# A minibinder against a zinc uptake regulator

The target was the zinc uptake regulation protein of Pseudoalteromonas, or possibly one domain of it.

Target sequence: MLSIEKEAELKKRFKLAGVKATQKRMEIFHTLVLANRALSPYELAHFCENDFSLSIPVVSIYRTLDLLVSVNLVHKLDLVNKYIACAHLECQSHHPHSQFLICNVCQKVTEIHIPHTITNELSEHIAKHGFQLKSPQYEFQGICQACSS

The site took in the target's N-terminus, neighboring helical surfaces, and the stretch from Phe47 to Leu54. A 70-residue minibinder faced it mainly with helix 3, assisted by helix 1.

Starting binder: PNSKIVVKKFLDAMRKLLEIVRKDKSSADKMRKIAKDVLEEAKGRATPIQAEFIEERYNFFISEINEAAQ

The two are predicted to dock like this:
Amino acid sequence: MLSIEKEAELKKRFKLAGVKATQKRMEIFHTLVLANRALSPYELAHFCENDFSLSIPVVSIYRTLDLLVSVNLVHKLDLVNKYIACAHLECQSHHPHSQFLICNVCQKVTEIHIPHTITNELSEHIAKHGFQLKSPQYEFQGICQACSS
Amino acid sequence: PNSKIVVKKFLDAMRKLLEIVRKDKSSADKMRKIAKDVLEEAKGRATPIQAEFIEERYNFFISEINEAAQ
């Protein structure tokens, strides 16, 4: 749950990016926050309709998600083509490279930060194969502890 | 029972309160008090997920009212 103070800080991010935090954009964003899992644009539209009776055109959802990614409020998970609200909404000054653990059973996504020494070592091993990693943002698919029983 | 319209009615009410403050900054204290009453009434009719959503939206609307009153 974001406090009134944190909502005001999030609006500052929009202002710095030259983008207006419209009611529709914030409705979509807050729905993602409450979902607490990765959603496709279609799943997000379905969530809004079913739980809130809010009919939002899918085109508008795509545009808003791209915008929210550009202001670092939402992460796009490329492996699954889904979006999740940033777990570090409370920490505003910087956002280091993040890694995502995606449960294939429950779809829960956990954002983690692997130590730089480990990601550097990974990059060095990959470089031996003539390949340079652009970013240490990785997505890992697997099964969470709750689902592996 | 009438939970399908709770979110829409809440959002409509919040937008109206914000418009009043944008037109008359001196109304901000009164509009914040009304917004709280509207929130609590809506939570009484909302499902748990709807209640979390409207409370999050309420915090955003209050931040908008605060900005409009400056």

No binding measurements enter this account: every structure and every effect was predicted. Each step mutated the best design so far, the incumbent, and was judged against it.

## Around target Leu34 and the N-terminus

The predicted effect of Arg15Gln + Glu52Arg on binding was favorable. Binder residue 52, in helix 3, rested against target Leu34 before and after. In helix 1, Arg15 had grazed target Gln23 and Glu27, whereas Gln15 brushed only Gln23. Binder Phe60 also gained contact with Gln23. These small shifts did not explain the gain or assign it to either mutation. The pair became the incumbent.

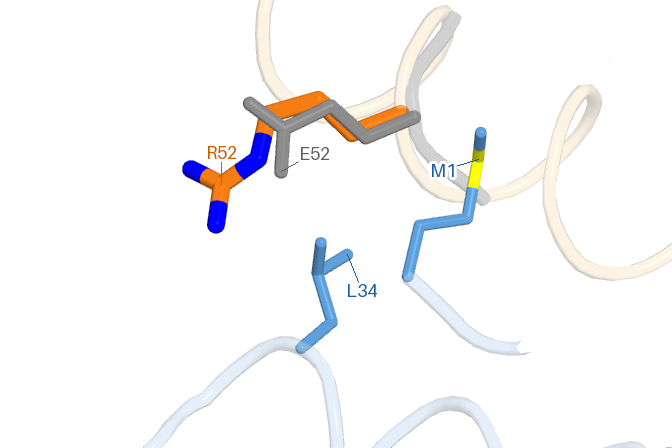
Glu52Arg near target Met1 and Leu34, with the old side chain gray, the new one orange and target residues blue. Here and below, any dashes link polar atoms that lie close in one sampled model; only those that persist from model to model count as bonds in the text.

Predicted binding with Phe53Leu worsened sharply. The binder's Phe53, in helix 3, had nestled among target His30, Leu34, Phe52 and Leu54, and the variant could not be placed reliably. Leucine is hydrophobic too, so the pocket probably needed the size or flat face of a ring.

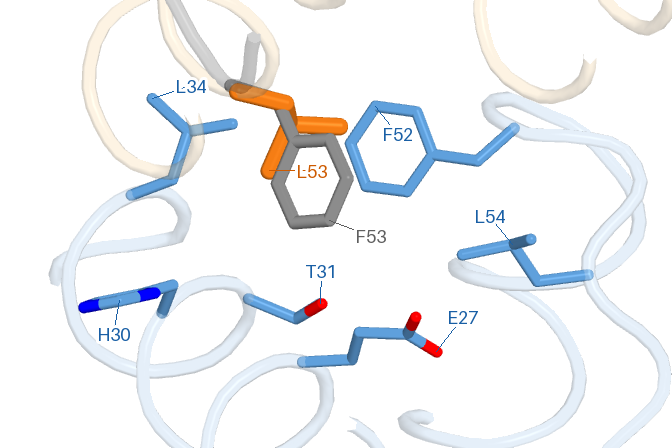
Phe53Leu, overlaid on the earlier pose, with target Glu27, His30, Thr31, Leu34, Phe52 and Leu54.

The Ile49Tyr + Phe53Val mutations severely compromised predicted affinity, leaving no trustworthy model of the complex. Binder Ile49 had lain against target Leu34, Phe47 and Asp51, beside the Phe53 pocket. Losing the ring at 53 was a plausible cause, given the leucine result, but the tyrosine's share was unknown.

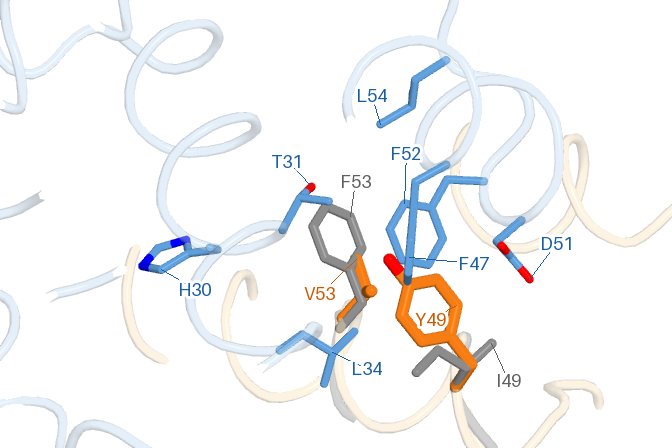
Ile49Tyr + Phe53Val, overlaid on the earlier pose, with target His30, Leu34, Phe47, Asp51 and Phe52.

Glu55Gln + Asn59Asp left the binder's modelled hold looser than the incumbent's. Binder Glu55 had touched target Met1, while Gln55 found no lasting partner. Asp59 hydrogen-bonded to target Ser3 but gave up the asparagine's bond to the Leu2 backbone and its packing on Ile4. Aspartate lacks an amide's hydrogen-bond donor, which may have mattered, though either mutation could have loosened the grip on the N-terminus.

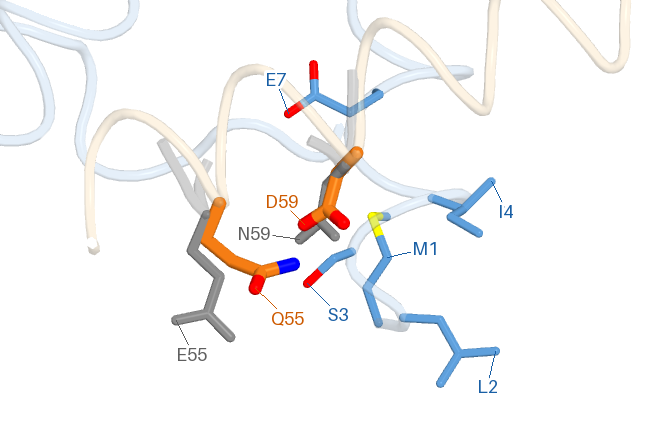
Glu55Gln + Asn59Asp beside target Met1, Leu2, Ser3, Ile4 and Glu7.

For Arg52Trp, the computed binding verdict was strongly unfavorable. The binder's arginine had leaned on target Leu34, and with tryptophan no dependable binding mode emerged. Both glutamate and arginine had been accommodated here, so the position may have suited a flexible, polar side chain better than a rigid, bulky one.

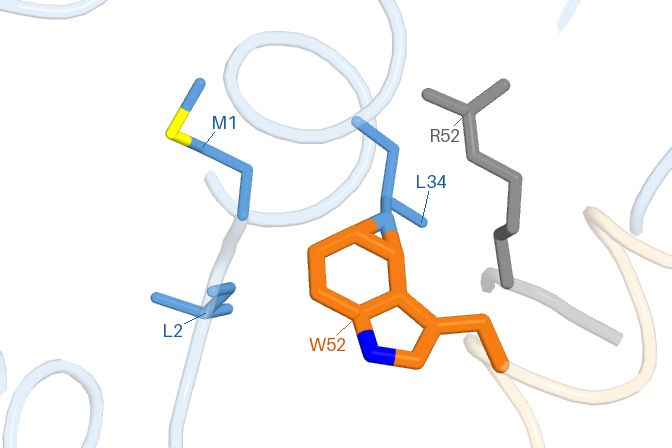
Arg52Trp near target Met1, Leu2 and Leu34.

When Glu55Val + Arg57Asp was introduced, the predicted complex was much weaker, and its geometry was uncertain. Binder Glu55 had contacted target Met1. Arg57 had hydrogen-bonded to target Gln23 and His30 while lying along Met26, Glu27 and His30. Aspartate would bring a negative charge near Glu27, a likely penalty, although valine's poor helix propensity could also have contributed.

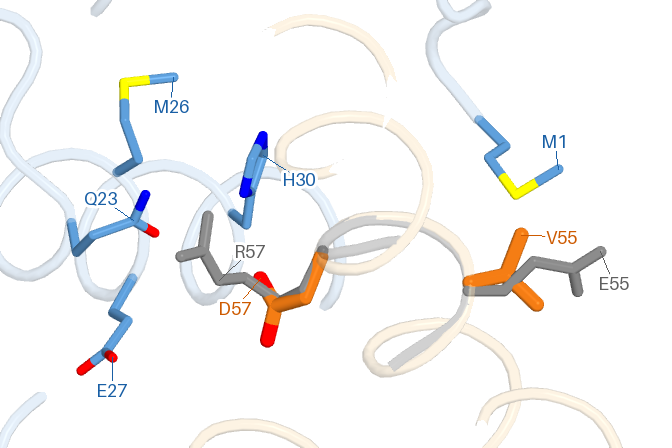
Glu55Val + Arg57Asp, overlaid on the earlier pose, with target Met1, Gln23, Met26, Glu27 and His30.

The effect of Glu56Tyr on modelled binding was favorable. The binder's glutamate had touched target Met1, Leu2 and His30 and bonded to the Leu2 backbone, but it sat close to the like-charged Glu7. Tyrosine lost that hydrogen bond, kept the packing and reached target Val33 and Leu34, while binder Phe53 traded Leu34 for Glu27. Relieving repulsion and covering hydrophobic surface probably outweighed the lost bond. This variant became the incumbent.

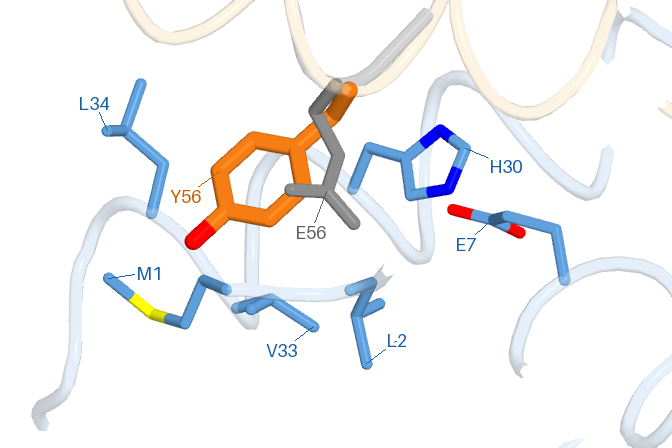
Glu56Tyr among target Met1, Leu2, Glu7, His30, Val33 and Leu34.

## Along the helical face, from target Lys11 to Phe52

Predicted binding with Arg57Leu + Ser63Thr held roughly level, and the incumbent stayed. Binder Leu57 still packed against target Glu27 and His30, without the arginine's hydrogen bonds. Thr63 kept a hydrogen bond to target Lys11 and contact with Ala8, adding packing on Glu7 and Lys11. Arginine's polar bonds thus seemed dispensable, unless threonine had offset their loss.

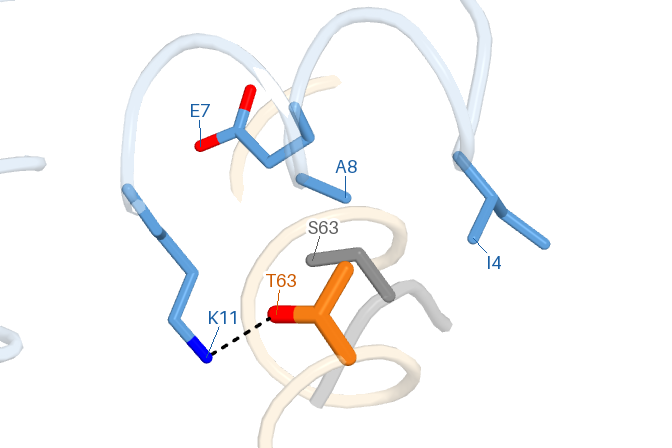
Ser63Thr beside target Ile4, Glu7, Ala8 and Lys11.

The Ile49Arg + Phe53Tyr mutations compromised predicted affinity. Binder Arg49 retained target Leu34 and Phe47 and formed a salt bridge with Asp51. Tyr53 stayed in the pocket and hydrogen-bonded to the backbone of target Glu27. The cost of stripping water from these polar groups may have exceeded the value of the new bonds, but the two mutations could not be separated.

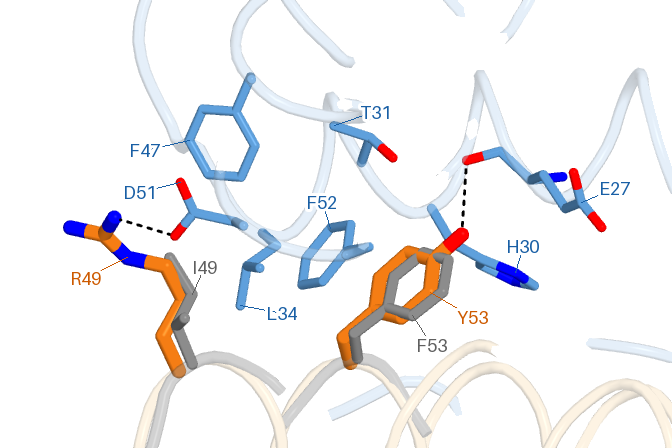
Ile49Arg + Phe53Tyr with target Glu27, His30, Thr31, Leu34, Phe47, Asp51 and Phe52.

Phe53Trp left the computed hold on the target about as it was. The larger ring kept the phenylalanine's partners, reached target Leu34 and hydrogen-bonded to Thr31. Meanwhile binder Leu11 lost target Leu54, and binder Ile49 lost Leu34. The pocket apparently accepted a bigger aromatic at some expense to its neighbors, and Phe53 was retained.

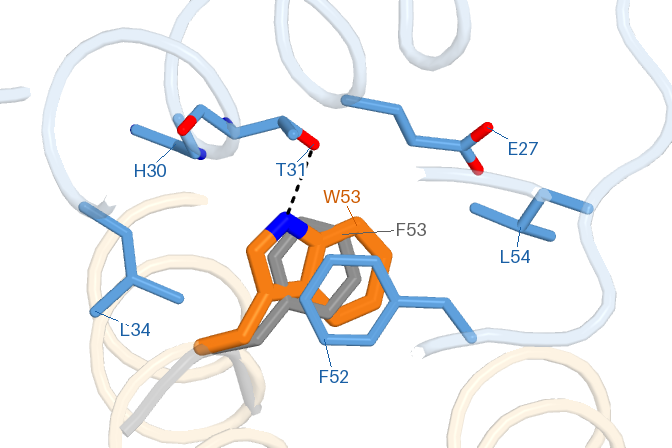
Phe53Trp among target Glu27, His30, Thr31, Leu34, Phe52 and Leu54.

For Phe60Tyr + Ile62Phe, the predicted verdict was unfavorable. Binder Phe60 had fitted among target Glu7, Lys11, Ala21, Gln23, Met26 and His30. Tyrosine hydrogen-bonded to the Ala21 backbone but no longer packed on Ala21 or Gln23. Phe62 merely touched target Ile4, as isoleucine had. The hydroxyl may have displaced a well-seated ring, though the extra bulk at 62 could also have been responsible.

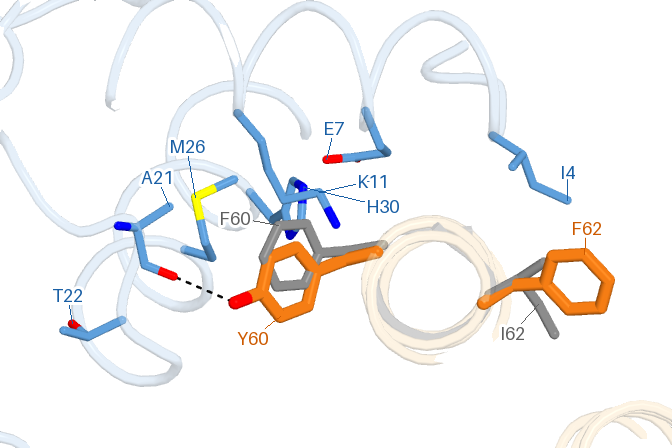
Phe60Tyr + Ile62Phe with target Ile4, Glu7, Lys11, Ala21, Met26 and His30.

## The loop end and the His30 surface

When Gln50Tyr was introduced, the modelled complex was far weaker. Like the glutamine, binder Tyr50 bonded to the backbone of target Asp51 and touched Phe52, and it added packing on Asp51. However, binder Val7, Leu11 and Ile49 lost target Phe52, Leu54 and Phe47, respectively. The ring seemed to pry apart the surrounding hydrophobic contacts, and a new bond from binder Gln15 to target Gln23 did not compensate.

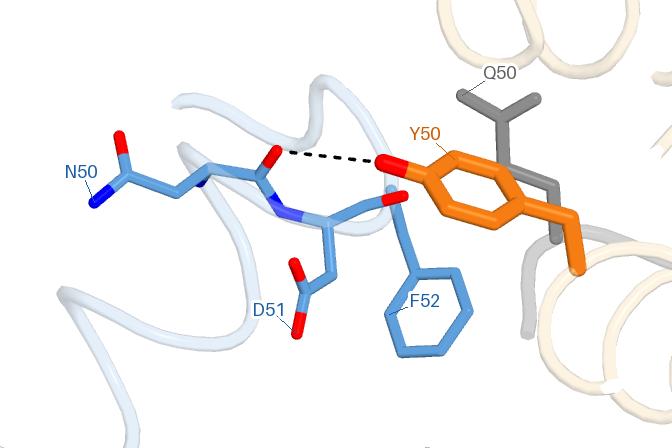
Gln50Tyr beside target Asn50, Asp51 and Phe52.

The predicted effect of Gln50Glu + Phe53Tyr was detrimental. Binder Glu50 still touched target Phe52 but lost the bond to the Asp51 backbone, consistent with a carboxylate being unable to donate one. Tyr53 again bonded to the backbone of target Glu27. Both variants bearing this tyrosine had fared worse, which cast suspicion on it without isolating its effect.

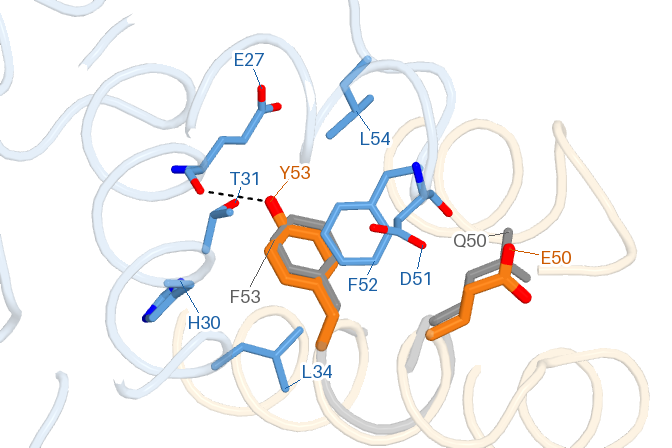
Gln50Glu + Phe53Tyr with target Glu27, His30, Thr31, Leu34, Asp51, Phe52 and Leu54.

## Polar margins and pocket residues

Computed binding with Lys4Asp + Asn59Arg held steady, and neither mutation was kept. In binder helix 1, Lys4 had made a backbone hydrogen bond with target Ser53, which Asp4 scarcely contacted. Arg59 preserved the bond to the target's Leu2 backbone and the packing on Ile4, exchanging Ser3 for Met1. Arginine, like asparagine and unlike aspartate, can donate hydrogen bonds, which may explain its acceptance.

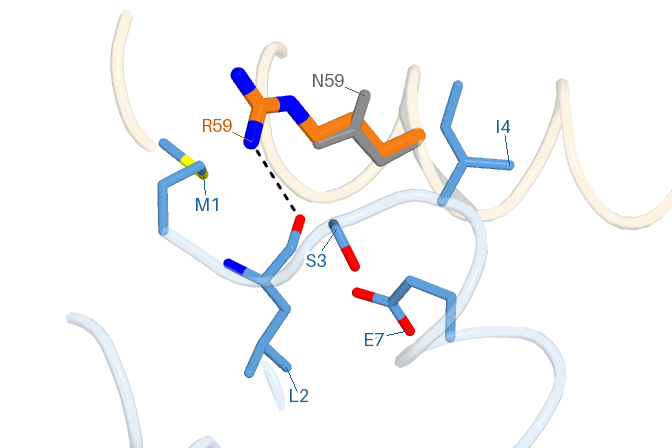
Asn59Arg beside target Met1, Leu2, Ser3, Ile4 and Glu7.

The Phe53Lys + Tyr56Ile mutations badly compromised predicted affinity, and no credible docked arrangement remained. Binder Phe53 had filled the pocket by target His30, Phe52 and Leu54, while Tyr56 had spanned Met1, Leu2, His30, Val33 and Leu34. Putting a charge in place of the ring at 53 was probably damaging enough, so little could be concluded about isoleucine at 56.

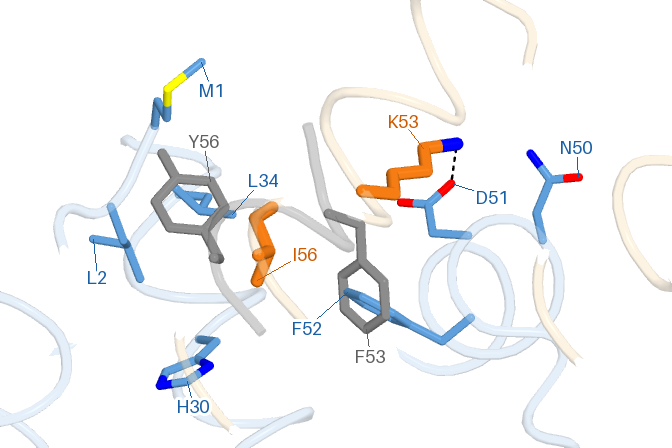
Phe53Lys + Tyr56Ile with target Met1, Leu2, His30, Leu34, Asp51 and Phe52.

Glu67Gln left the predicted hold essentially unchanged and was not adopted. Near the end of binder helix 3, salt bridges to target Lys11 and Lys15 gave way to a hydrogen bond with Lys11. Charge pairs at an interface edge compete with water, which may be why a neutral amide served as well.

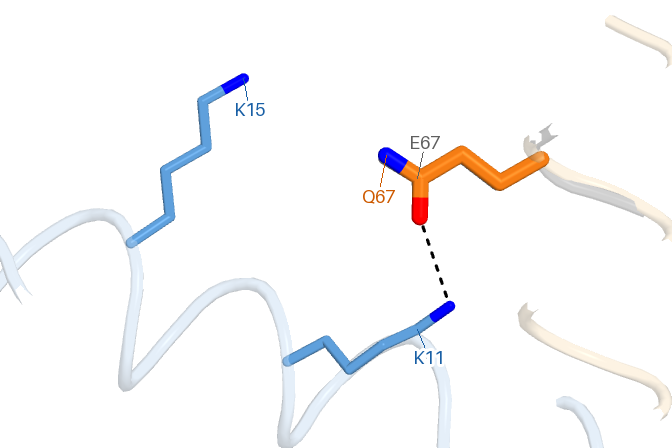
Glu67Gln facing target Lys11 and Lys15.

For Arg57Glu, the modelled verdict was strongly unfavorable. Binder Arg57 had bonded to target Gln23 and His30 and lain against Glu27, whereas the glutamate variant could not be positioned with any assurance. Since leucine had been tolerated in a pair and both acidic replacements had fared badly, repulsion from Glu27 was a likelier cause than lost hydrogen bonds alone.

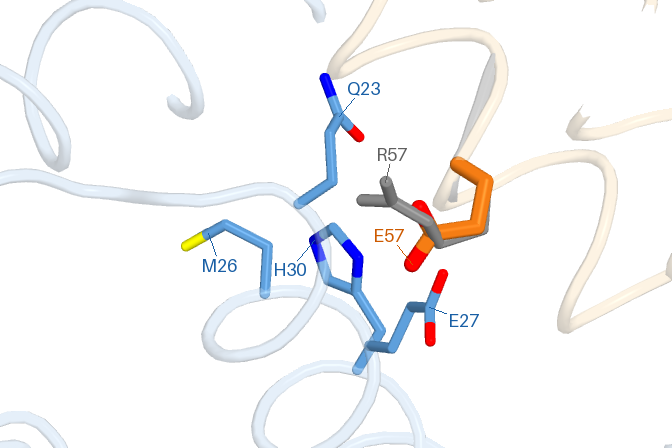
Arg57Glu, overlaid on the earlier pose, with target Gln23, Met26, Glu27 and His30.

When Ile49Val + Tyr56Leu was introduced, the predicted complex was no different to speak of, and the incumbent stood. Binder Val49 kept target Leu34, Phe47 and Asp51 and added Phe52. Leu56 retained target Met1, Leu2, His30 and Val33, losing Leu34. Position 56 therefore appeared to want an uncharged, hydrophobic side chain, not necessarily a ring.

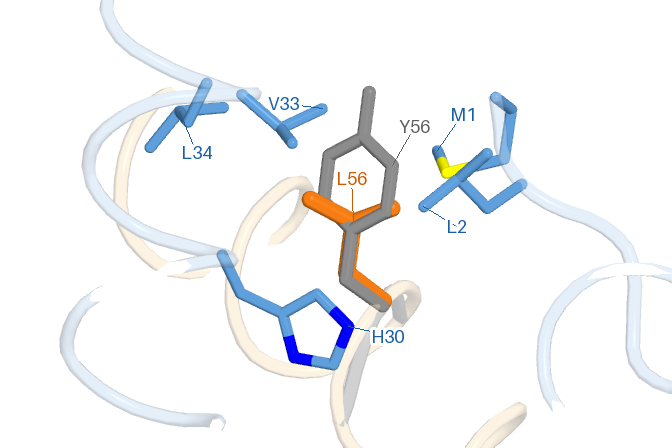
Tyr56Leu among target Met1, Leu2, His30, Val33 and Leu34.

## The interface as a whole

The best design carried Arg15Gln + Glu52Arg + Glu56Tyr. It was predicted to bind far better than the start, with a confidently modelled interface.

Final binder: PNSKIVVKKFLDAMQKLLEIVRKDKSSADKMRKIAKDVLEEAKGRATPIQARFIEYRYNFFISEINEAAQ

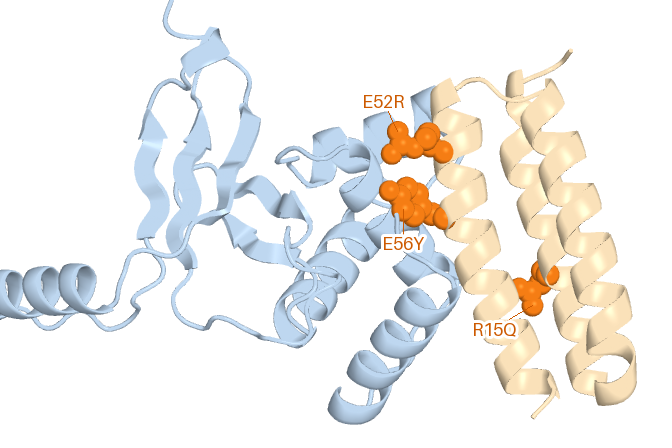
The final complex, with the target pale blue, the binder pale orange and side chains changed from the start as orange spheres.

The predictions favored a binder built around helix 3. Position 53 needed an aromatic ring in the pocket by target His30, Phe52 and Leu54, with phenylalanine or tryptophan serving best. Position 56 favored tyrosine, or apparently leucine, against target Leu2 and Val33. Paired mutations more tentatively supported phenylalanine at 60 and a compact hydrophobe at 49. Around this core, the models favored glutamine at 50, arginine at 52, arginine or possibly leucine at 57, and a hydrogen-bond donor at 59, while the charge at 67 was optional.

The predictions argued against non-aromatic residues at binder position 53, bulky rings at 50 and 52, and acidic side chains at 56 and 57, near target Glu7 and Glu27. New hydrogen bonds and salt bridges were no guarantee of better predicted binding, which seemed to depend more on preserving hydrophobic packing and keeping like charges apart.